# Fitting a minibinder to the sheet of an RNase H domain

The surface covered by this binder is a patch of β-strands, with adjoining loops and a little helix, on an RNase H type-1 domain-containing protein from Jeotgalibaca. It mixes hydrophobic side chains with polar and charged ones.

Target sequence: MIRLFIDGGSNPKKQCSSIGILLINNGRQTQIGQKLANYVDNHQAEYLALIKSLELLIENELTEQLILCHSDSKMLVDAVNKHYTSNDKYKYLLEKLLSLLQHFSNFHLKWISEKENRGAHELAKQALYSK

Starting minibinder, 66 residues: MSFSNMSEEEYKKSLKTTFKNAKKKKKNMKDKDIIKFLKEFKEIAKFEENEEIYKFGVRELIKILQ

Folding the sequences together gives this model.
């Protein structure tokens, strides 16, 4: 069983963006904070955090695990739940995400508050200002 | 029964695929496979805050074992 926490970071003034990923696999933590090569908005960063998480799970052959994923982005959670977004800006990212999800047999996504997502938030924040 | 990110019918379809894959490896499920599924149903029920998910998973598992 895997517990997954994701968050995106974005600073329009500094033109930088990041992702934060906290992956807990049977008590072992994998913590990823990554500055993105290009600036994206906060919602795009949220999508990219989940996309990166799924790619890592595929690469590590963990797609048959029970995955309990947590996000503080209502837009992301709603889009994934409905398999649809009306916003053209995010449509390609959602299509990529849904394509990756086809590899998973037992994936569940739930909205949580920002307060409940502090681990992923701090990872994204630290990466956002890294060099 | 409802989930935050799928319908009852979507979950039922996912369970059928999972059970079929477990059977294909050894023609029948082993006790360890059954125990694993029961534990997973409990974890999903906790995650979704809905104990009906556990009852649903058990019912679908019994159908496959009959």
């Amino acid at each position: 069983m895997i517990r997954l926490f994701i968050d995106g970071g974005s600073n329009p003034k500094k033109q930088c963006s990041s992702i934060g990923i906290l992956l807990i696999n049977n008590g072992r933590q994998t913590q990823i904070g990554q500055k993105l090569a290009n600036y994206v908005d906060n919602h795009q960063a949220e999508y990219l955090a989940l996309i990166k998480s799924l790619e890592l799970l595929i690469e590590n052959e963990l797609t048959e695990q029970l995955i309990l994923c947590h996000s503080d982005s209502k837009m992301l959670v709603d889009a994934v739940n409905k398999h649809y977004t009306s916003n053209d800006k995010y449509k390609y990212l959602l299509e990529k995400l849904l394509s990756l999800l086809q590899h998973f047999s037992n994936f569940h996504l739930k909205w949580i508050s920002e307060k409940e997502n502090r681990g992923a938030h701090e990872l994204a924040k630290q990466a956002l200002y890294s060099k | 029964m409802s989930f935050s990110n799928m319908s009852e019918e979507e979950y039922k379809k996912s369970l059928k695929t999972t059970f079929k894959n477990a059977k294909k490896k050894k023609k029948n499920m082993k006790d360890k496979d059954i125990i694993k599924f029961l534990k997973e149903f409990k974890e999903i029920a906790k995650f979704e805050e809905n104990e009906e998910i556990y009852k649903f998973g058990v019912r679908e598992l019994i159908k496959i074992l009959q």

Nothing here is measured in a laboratory: the structures are modelled, and each effect is judged from the predicted interface.

Initially, the binder's second helix lies across target L66, L68, H70 and H108 to K110, with binder E43 and E49 forming salt bridges to target R3 and K110, respectively. The binder's N-terminal loop and first helix reach target N81, S105, H108 and L109. Each round makes two substitutions in the parent sequence, meaning the best design so far. Substitution positions always refer to the binder.

## The strands and their flanks

Round 1 changes N to F at position 5 and F to Y at position 47. Binder N5 rests on target H108 and L109, while binder F47 packs against target L68, H70 and H108 to K110 and hydrogen-bonds to K110 through its backbone. Predicted affinity worsens. The variant cannot be placed reliably, so its contacts are unknown. The added hydroxyl may fit poorly among the strands, but either substitution could be responsible.

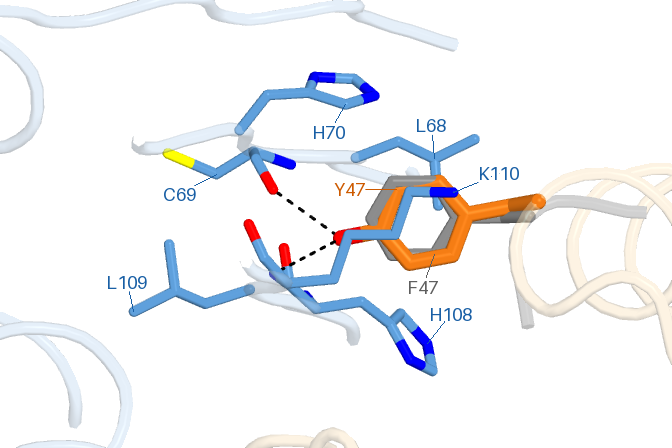
F to Y at position 47 beside target L68, H70 and H108 to K110, with the old side chain gray, the new one orange and target residues blue. These views use one predicted model apiece and draw its polar contacts as dashes; the text goes by what most predictions agree on, which may be fewer bonds.

Round 2 changes E to S at position 48, which grazes target H108, and E to L at position 49, the partner of target K110. The result is likely a poorer binder than the parent sequence. Its pose is uncertain. Leucine cannot form a salt bridge, though that cost cannot be separated from the effect of the serine.

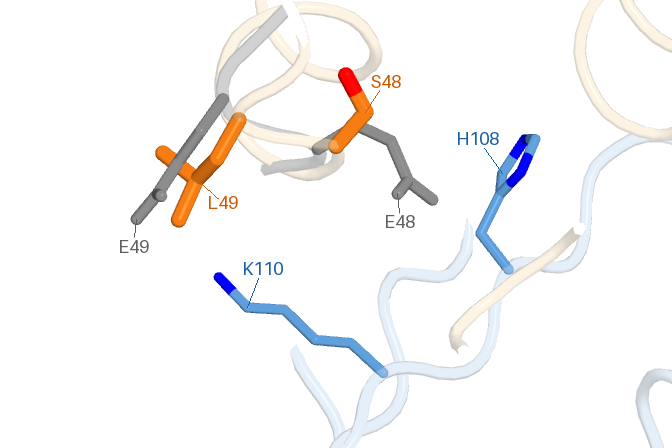
E to S at position 48 and E to L at position 49, with target H108 and K110.

Round 3 changes N to E at position 5 and Y to F at position 11. Both original residues touch target H108, and binder N5 also meets target L109. In silico, affinity declines. One substitution adds a charge and the other removes a hydroxyl, but without a dependable structure neither can be blamed.

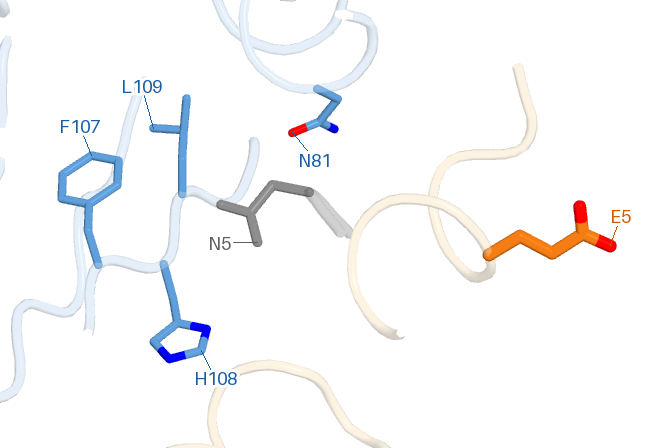
N to E at position 5, laid onto the parent's pose near target N81, H108 and L109.

Round 4 changes E to R at position 40, which lies against target L66, and F to M at position 47, on the strands. Predicted affinity falls sharply. No clear binding arrangement emerges. Flexible methionine may be a poor replacement for a broad, flat ring, and the charge reversal may also contribute.

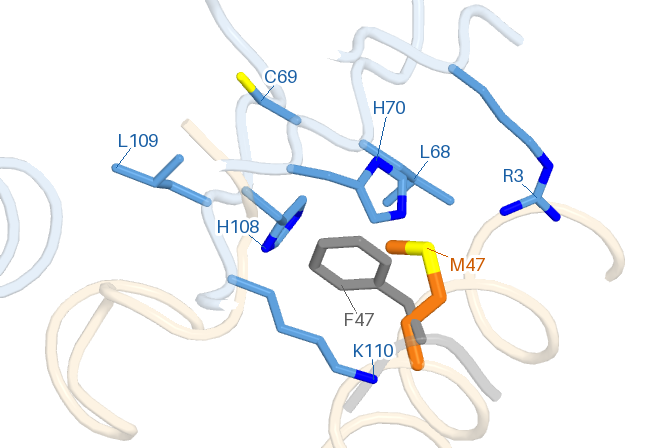
F to M at position 47, laid onto the parent's pose among target R3, L68, H70 and H108 to K110.

Round 5 changes Y to D at position 11 and E to H at position 40, which contact target H108 and L66, respectively. This variant is expected to bind less well than the parent. Its placement is unresolved. Both substitutions reshape a packing side chain, and their effects remain entangled.

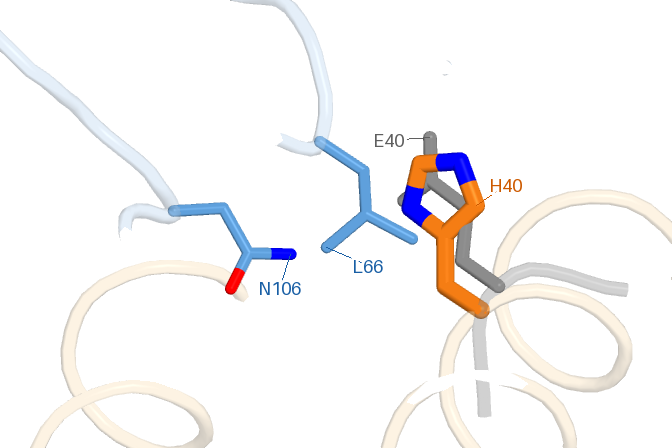
E to H at position 40, with target L66 and N106.

Round 6 changes F to Y at position 3, which has no consistent target contact, and E to S at position 43, which packs on target M1 and pairs with target R3. Computed affinity declines. The model offers no trustworthy pose, but short, neutral serine plausibly sacrifices both the packing and the charge pair.

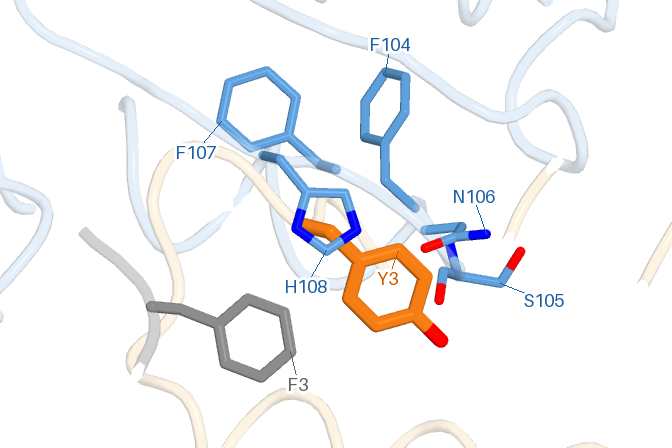
F to Y at position 3, laid onto the parent's pose near target F104 to H108.

Round 7 changes F to L at position 3, still without a steady partner, and Y to F at position 11, against target H108. Predicted affinity worsens. The binding geometry is again uncertain. Phenylalanine at position 11 has now appeared in two unfavorable pairs, which is suggestive but does not isolate it. The starting design remains the parent.

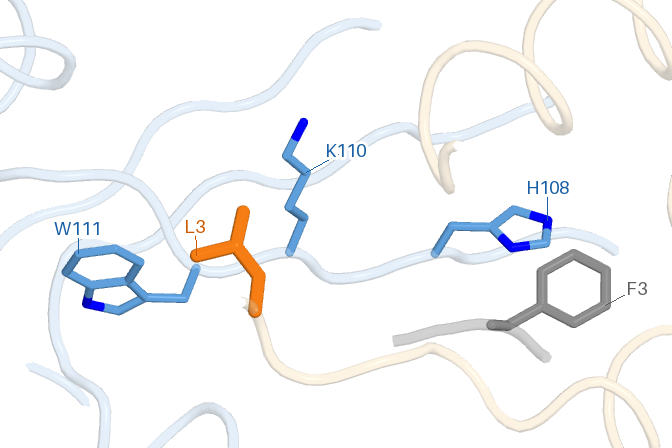
F to L at position 3, laid onto the parent's pose near target H108, K110 and W111.

Round 8 changes F to Y at position 3, which lacks a regular contact, and E to Y at position 48, which only brushes target H108. The variant is likely a better binder and becomes the parent sequence. Binder Y48 both packs against target H108 and hydrogen-bonds to it, while binder Y3 finds no partner. Tyrosine suits an exposed histidine by offering a ring and a hydroxyl together, making it the likelier contributor. The pose shifts, and binder E40 and E49 lose their contacts with target L66 and K110.

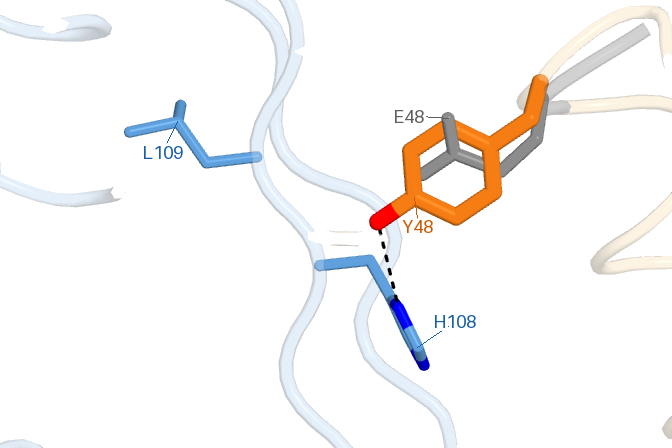
E to Y at position 48, with target H108 and L109.

## The binder's N-terminal region and the target's S105 loop

Round 9 changes M to Q at position 1 and K to E at position 27, neither of which holds a target contact. In silico, affinity improves, and both are carried forward. Binder Q1 lightly touches target V77 and D78, while binder E27 makes no contact. The pose moves again: binder Y3 meets target K110, and binder T17 engages target S105 and N106. Binder Y11 leaves target H108, and binder E40 loses a hydrogen bond to target N106. The gain may come from this repositioning.

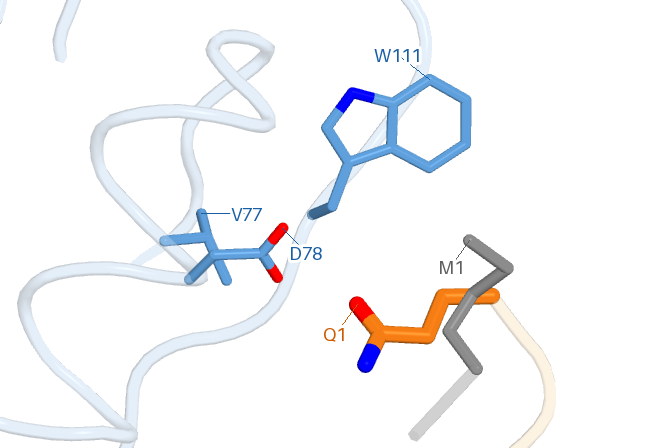
M to Q at position 1, with target V77, D78 and W111.

Round 10 changes T to G at position 17 and E to Q at position 40. Binder T17 packs on target S105 and N106 and hydrogen-bonds to the S105 backbone, while binder E40 skims target L66 and N106. Predicted affinity is about maintained, so the parent stays. Glycine keeps only faint contact, but binder Q40 packs on target L66. New hydrogen bonds join the binder's S14 backbone to target H108 and binder T18 to target N106, perhaps offsetting the loss.

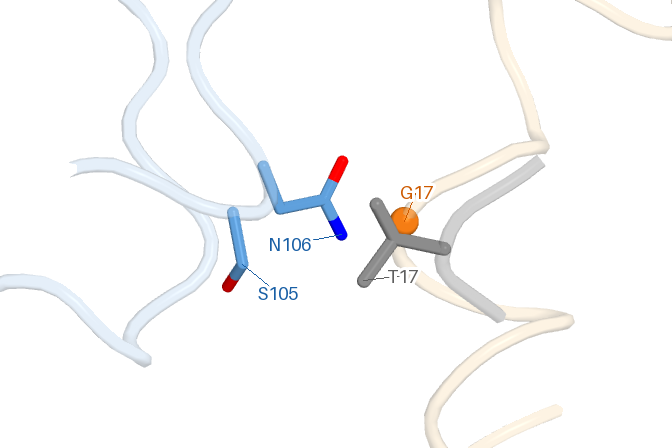
T to G at position 17, with target S105 and N106.

Round 11 changes Y to M at position 11, now out of contact, and again T to G at position 17, against target S105 and N106. This is likely a better binder, and it becomes the parent sequence. The same two hydrogen bonds appear, and binder E40 packs on target L66. Their recurrence suggests that glycine lets the first helix settle differently against the loop. Binder M11 makes no steady contact, so the contacts do not explain why this pair outperforms the previous one.

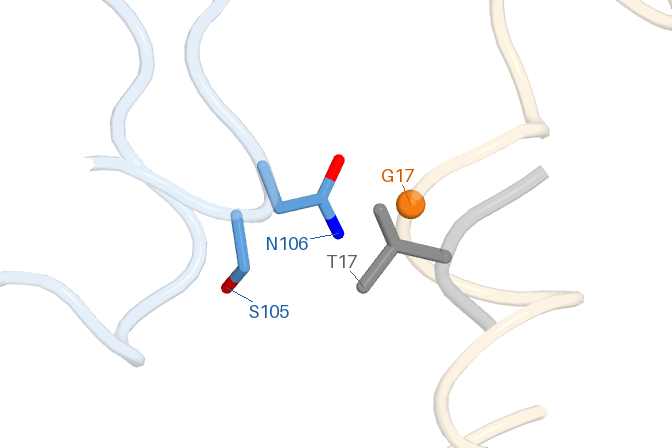
T to G at position 17, with target S105 and N106.

## Around target H108

Round 12 changes F to W at position 47 and Y to E at position 48. Binder F47 covers target L68 to H70 and H108 to K110, and binder Y48 packs and hydrogen-bonds with target H108. Modelled affinity drops steeply. Tryptophan retains the phenylalanine's contacts, but glutamate loses the histidine. Binder S14 and I44 also release target H108, and the salt bridge from binder E49 to target K110, which the parent had regained, breaks. Losing the tyrosine is the likelier cause, although tryptophan's bulk may contribute.

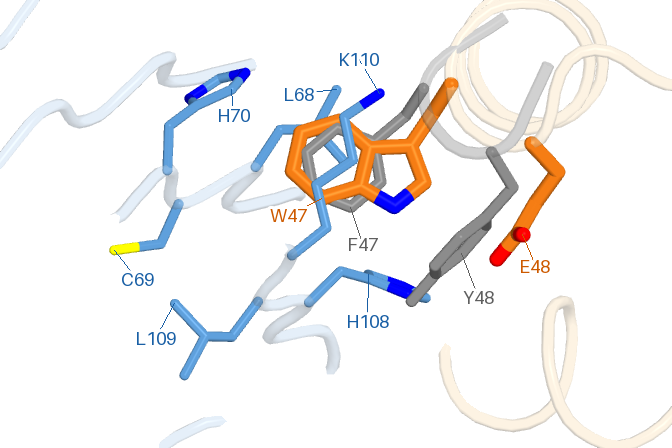
F to W at position 47 and Y to E at position 48, with target L68 to H70 and H108 to K110.

Round 13 changes S to D at position 14, whose backbone bonds to target H108, and G to N at position 17, which just reaches target S105 and N106. Predicted affinity worsens greatly. Binder N17 packs on target S105, but binder D14 has no lasting contact, and the salt bridge to target K110 disappears. Binder K46 moves away from the like charge of target R3, evidently without compensating. Aspartate's charge or asparagine's extra bulk may disturb how the helix sits.

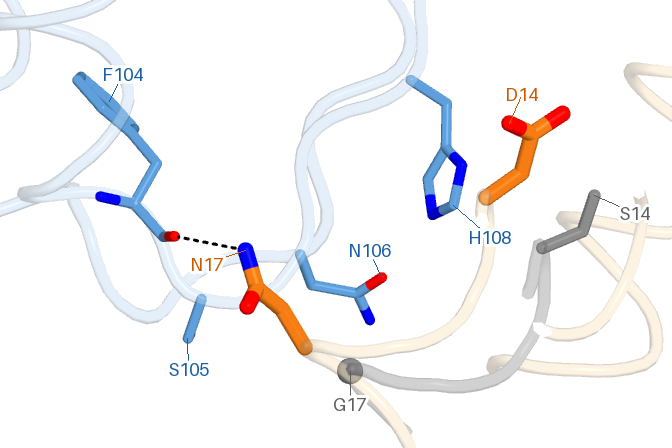
S to D at position 14 and G to N at position 17, with target F104 to N106 and H108.

Round 14 changes S to V at position 14, again at the backbone bond to target H108, and A to V at position 22, which has no steady contact. The variant is predicted to bind better and becomes the parent sequence. Binder V14 merely grazes target H108, and binder V22 gains no partner. The contacts do not account for the improvement, but they suggest that the backbone bond is dispensable and that its loss alone does not explain round 13.

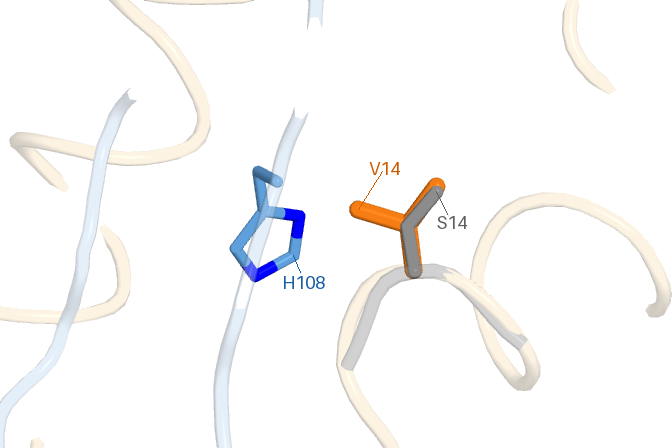
S to V at position 14, with target H108.

## The rim and the strand face

Round 15 changes K to R at position 16, which has no regular partner, and N to A at position 21, which brushes target E64 and S105. In silico, affinity is on par with the parent, which is kept. Neither new residue holds a contact, consistent with these rim positions contributing little.

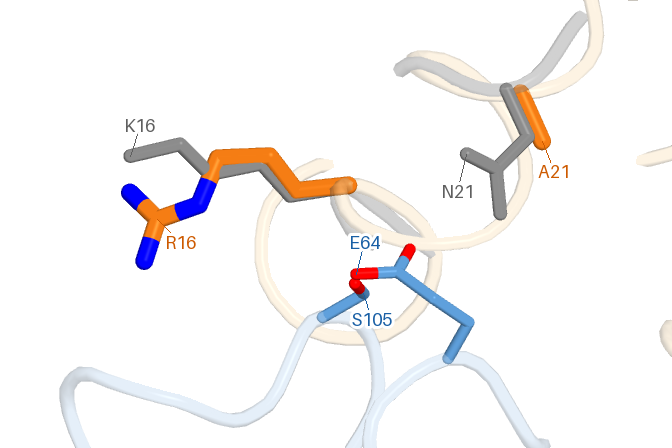
K to R at position 16 and N to A at position 21, with target E64 and S105.

Round 16 changes E to Q at position 40, on target L66, and E to P at position 51, a third-helix residue without target contact. Predicted affinity is essentially maintained, and the parent stays. Binder Q40 preserves the packing, and the proline touches nothing consistently. Target L66 probably uses the side chain's hydrocarbon stem, which glutamate and glutamine share.

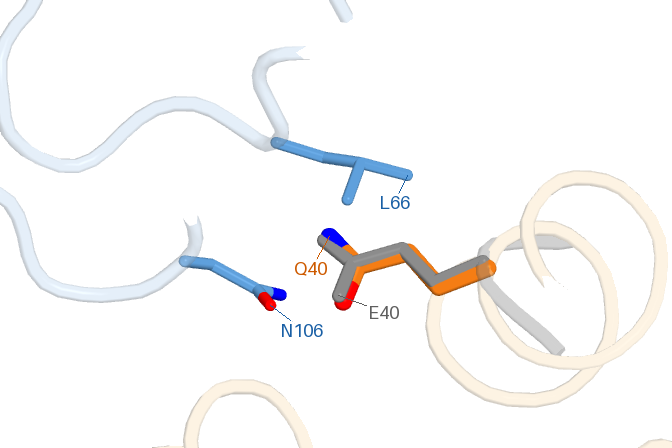
E to Q at position 40, with target L66 and N106.

Round 17 changes V to T at position 14, lightly touching target H108, and E to L at position 49, paired with target K110. The variant likely binds about as well as the parent and is not adopted. Threonine, similar to valine in shape, keeps the light contact, while leucine gives up the salt bridge. That charge pair therefore seems optional in this background, perhaps because water competes for both partners.

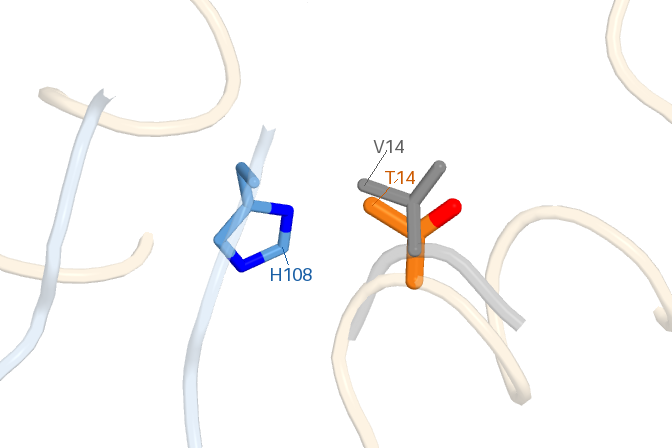
V to T at position 14, with target H108.

Round 18 changes T to I at position 18, which hydrogen-bonds to target N106, and Y to E at position 48, which engages target H108. Computed affinity declines sharply. Isoleucine lacks a hydroxyl and only grazes the asparagine, while glutamate again loses the histidine. Together with rounds 8 and 12, this points to the value of binder Y48, though the lost threonine bond may add to the cost.

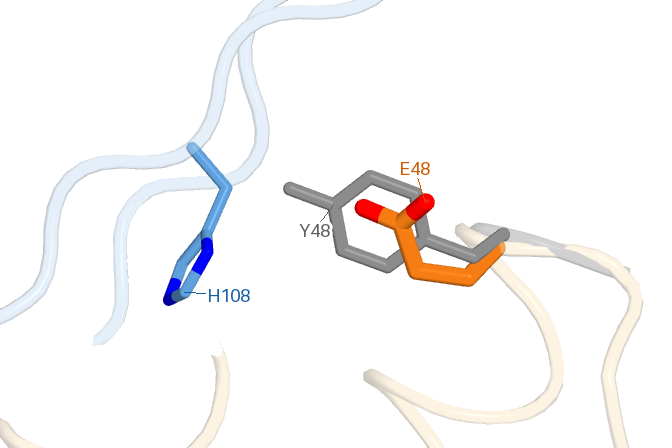
Y to E at position 48, with target H108.

Round 19 changes T to I at position 18, the partner of target N106, and F to R at position 47, which spans the strands. Predicted affinity is far worse. The binder adopts a different pose in which neither new residue has a stable contact. Charged arginine probably suits the partly hydrophobic patch around target L68 poorly, although the isoleucine cannot be cleared.

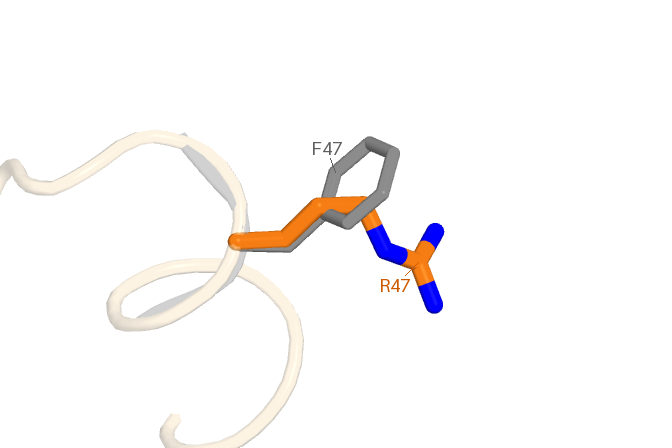
F to R at position 47, with the old binder laid onto the new pose and no target residue close enough to draw.

## What this surface asks of a binder

The best design comes from round 14 and carries the substitutions of rounds 8, 9, 11 and 14. It is predicted to bind far better than the starting design, with a confidently modelled interface.

Final sequence: QSYSNMSEEEMKKVLKGTFKNVKKKKENMKDKDIIKFLKEFKEIAKFYENEEIYKFGVRELIKILQ

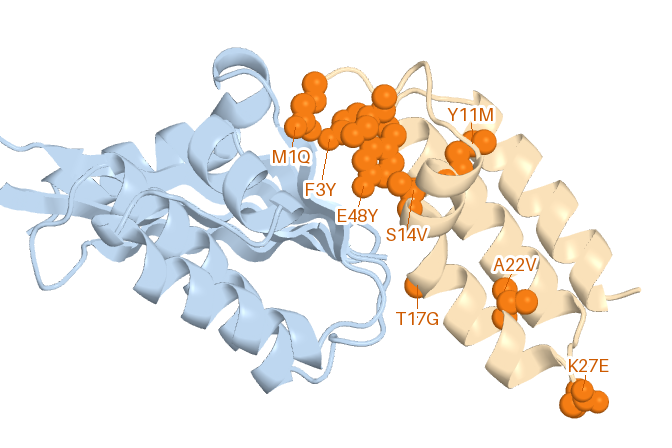
The whole final complex, with the target pale blue, the binder pale orange and side chains that differ from the start as orange spheres.

The predictions favor a helix laid across the strands with two adjacent aromatic residues: binder F47 over target L68 to H70 and H108 to K110, and binder Y48 packing and hydrogen-bonding with target H108. Binder I44 adds hydrophobic contact with target L66 and H108. Around this core, the models favor glutamate at position 43 for target M1 and R3, glutamate or glutamine at position 40 for target L66, and threonine at position 18 for target N106. Glycine at position 17 and a small, uncharged residue at position 14 suit the first helix, while the salt bridge from position 49 appears negotiable.

The predictions argue against glutamate at position 48, against replacing binder F47 with tyrosine, methionine, tryptophan or arginine, and against combining aspartate at position 14 with asparagine at position 17. They also disfavor variants that remove the charge at position 43 or the hydroxyl at position 18. Because every substitution comes with a partner, these preferences are inferences, firmest where the same pattern recurs, as at positions 47 and 48.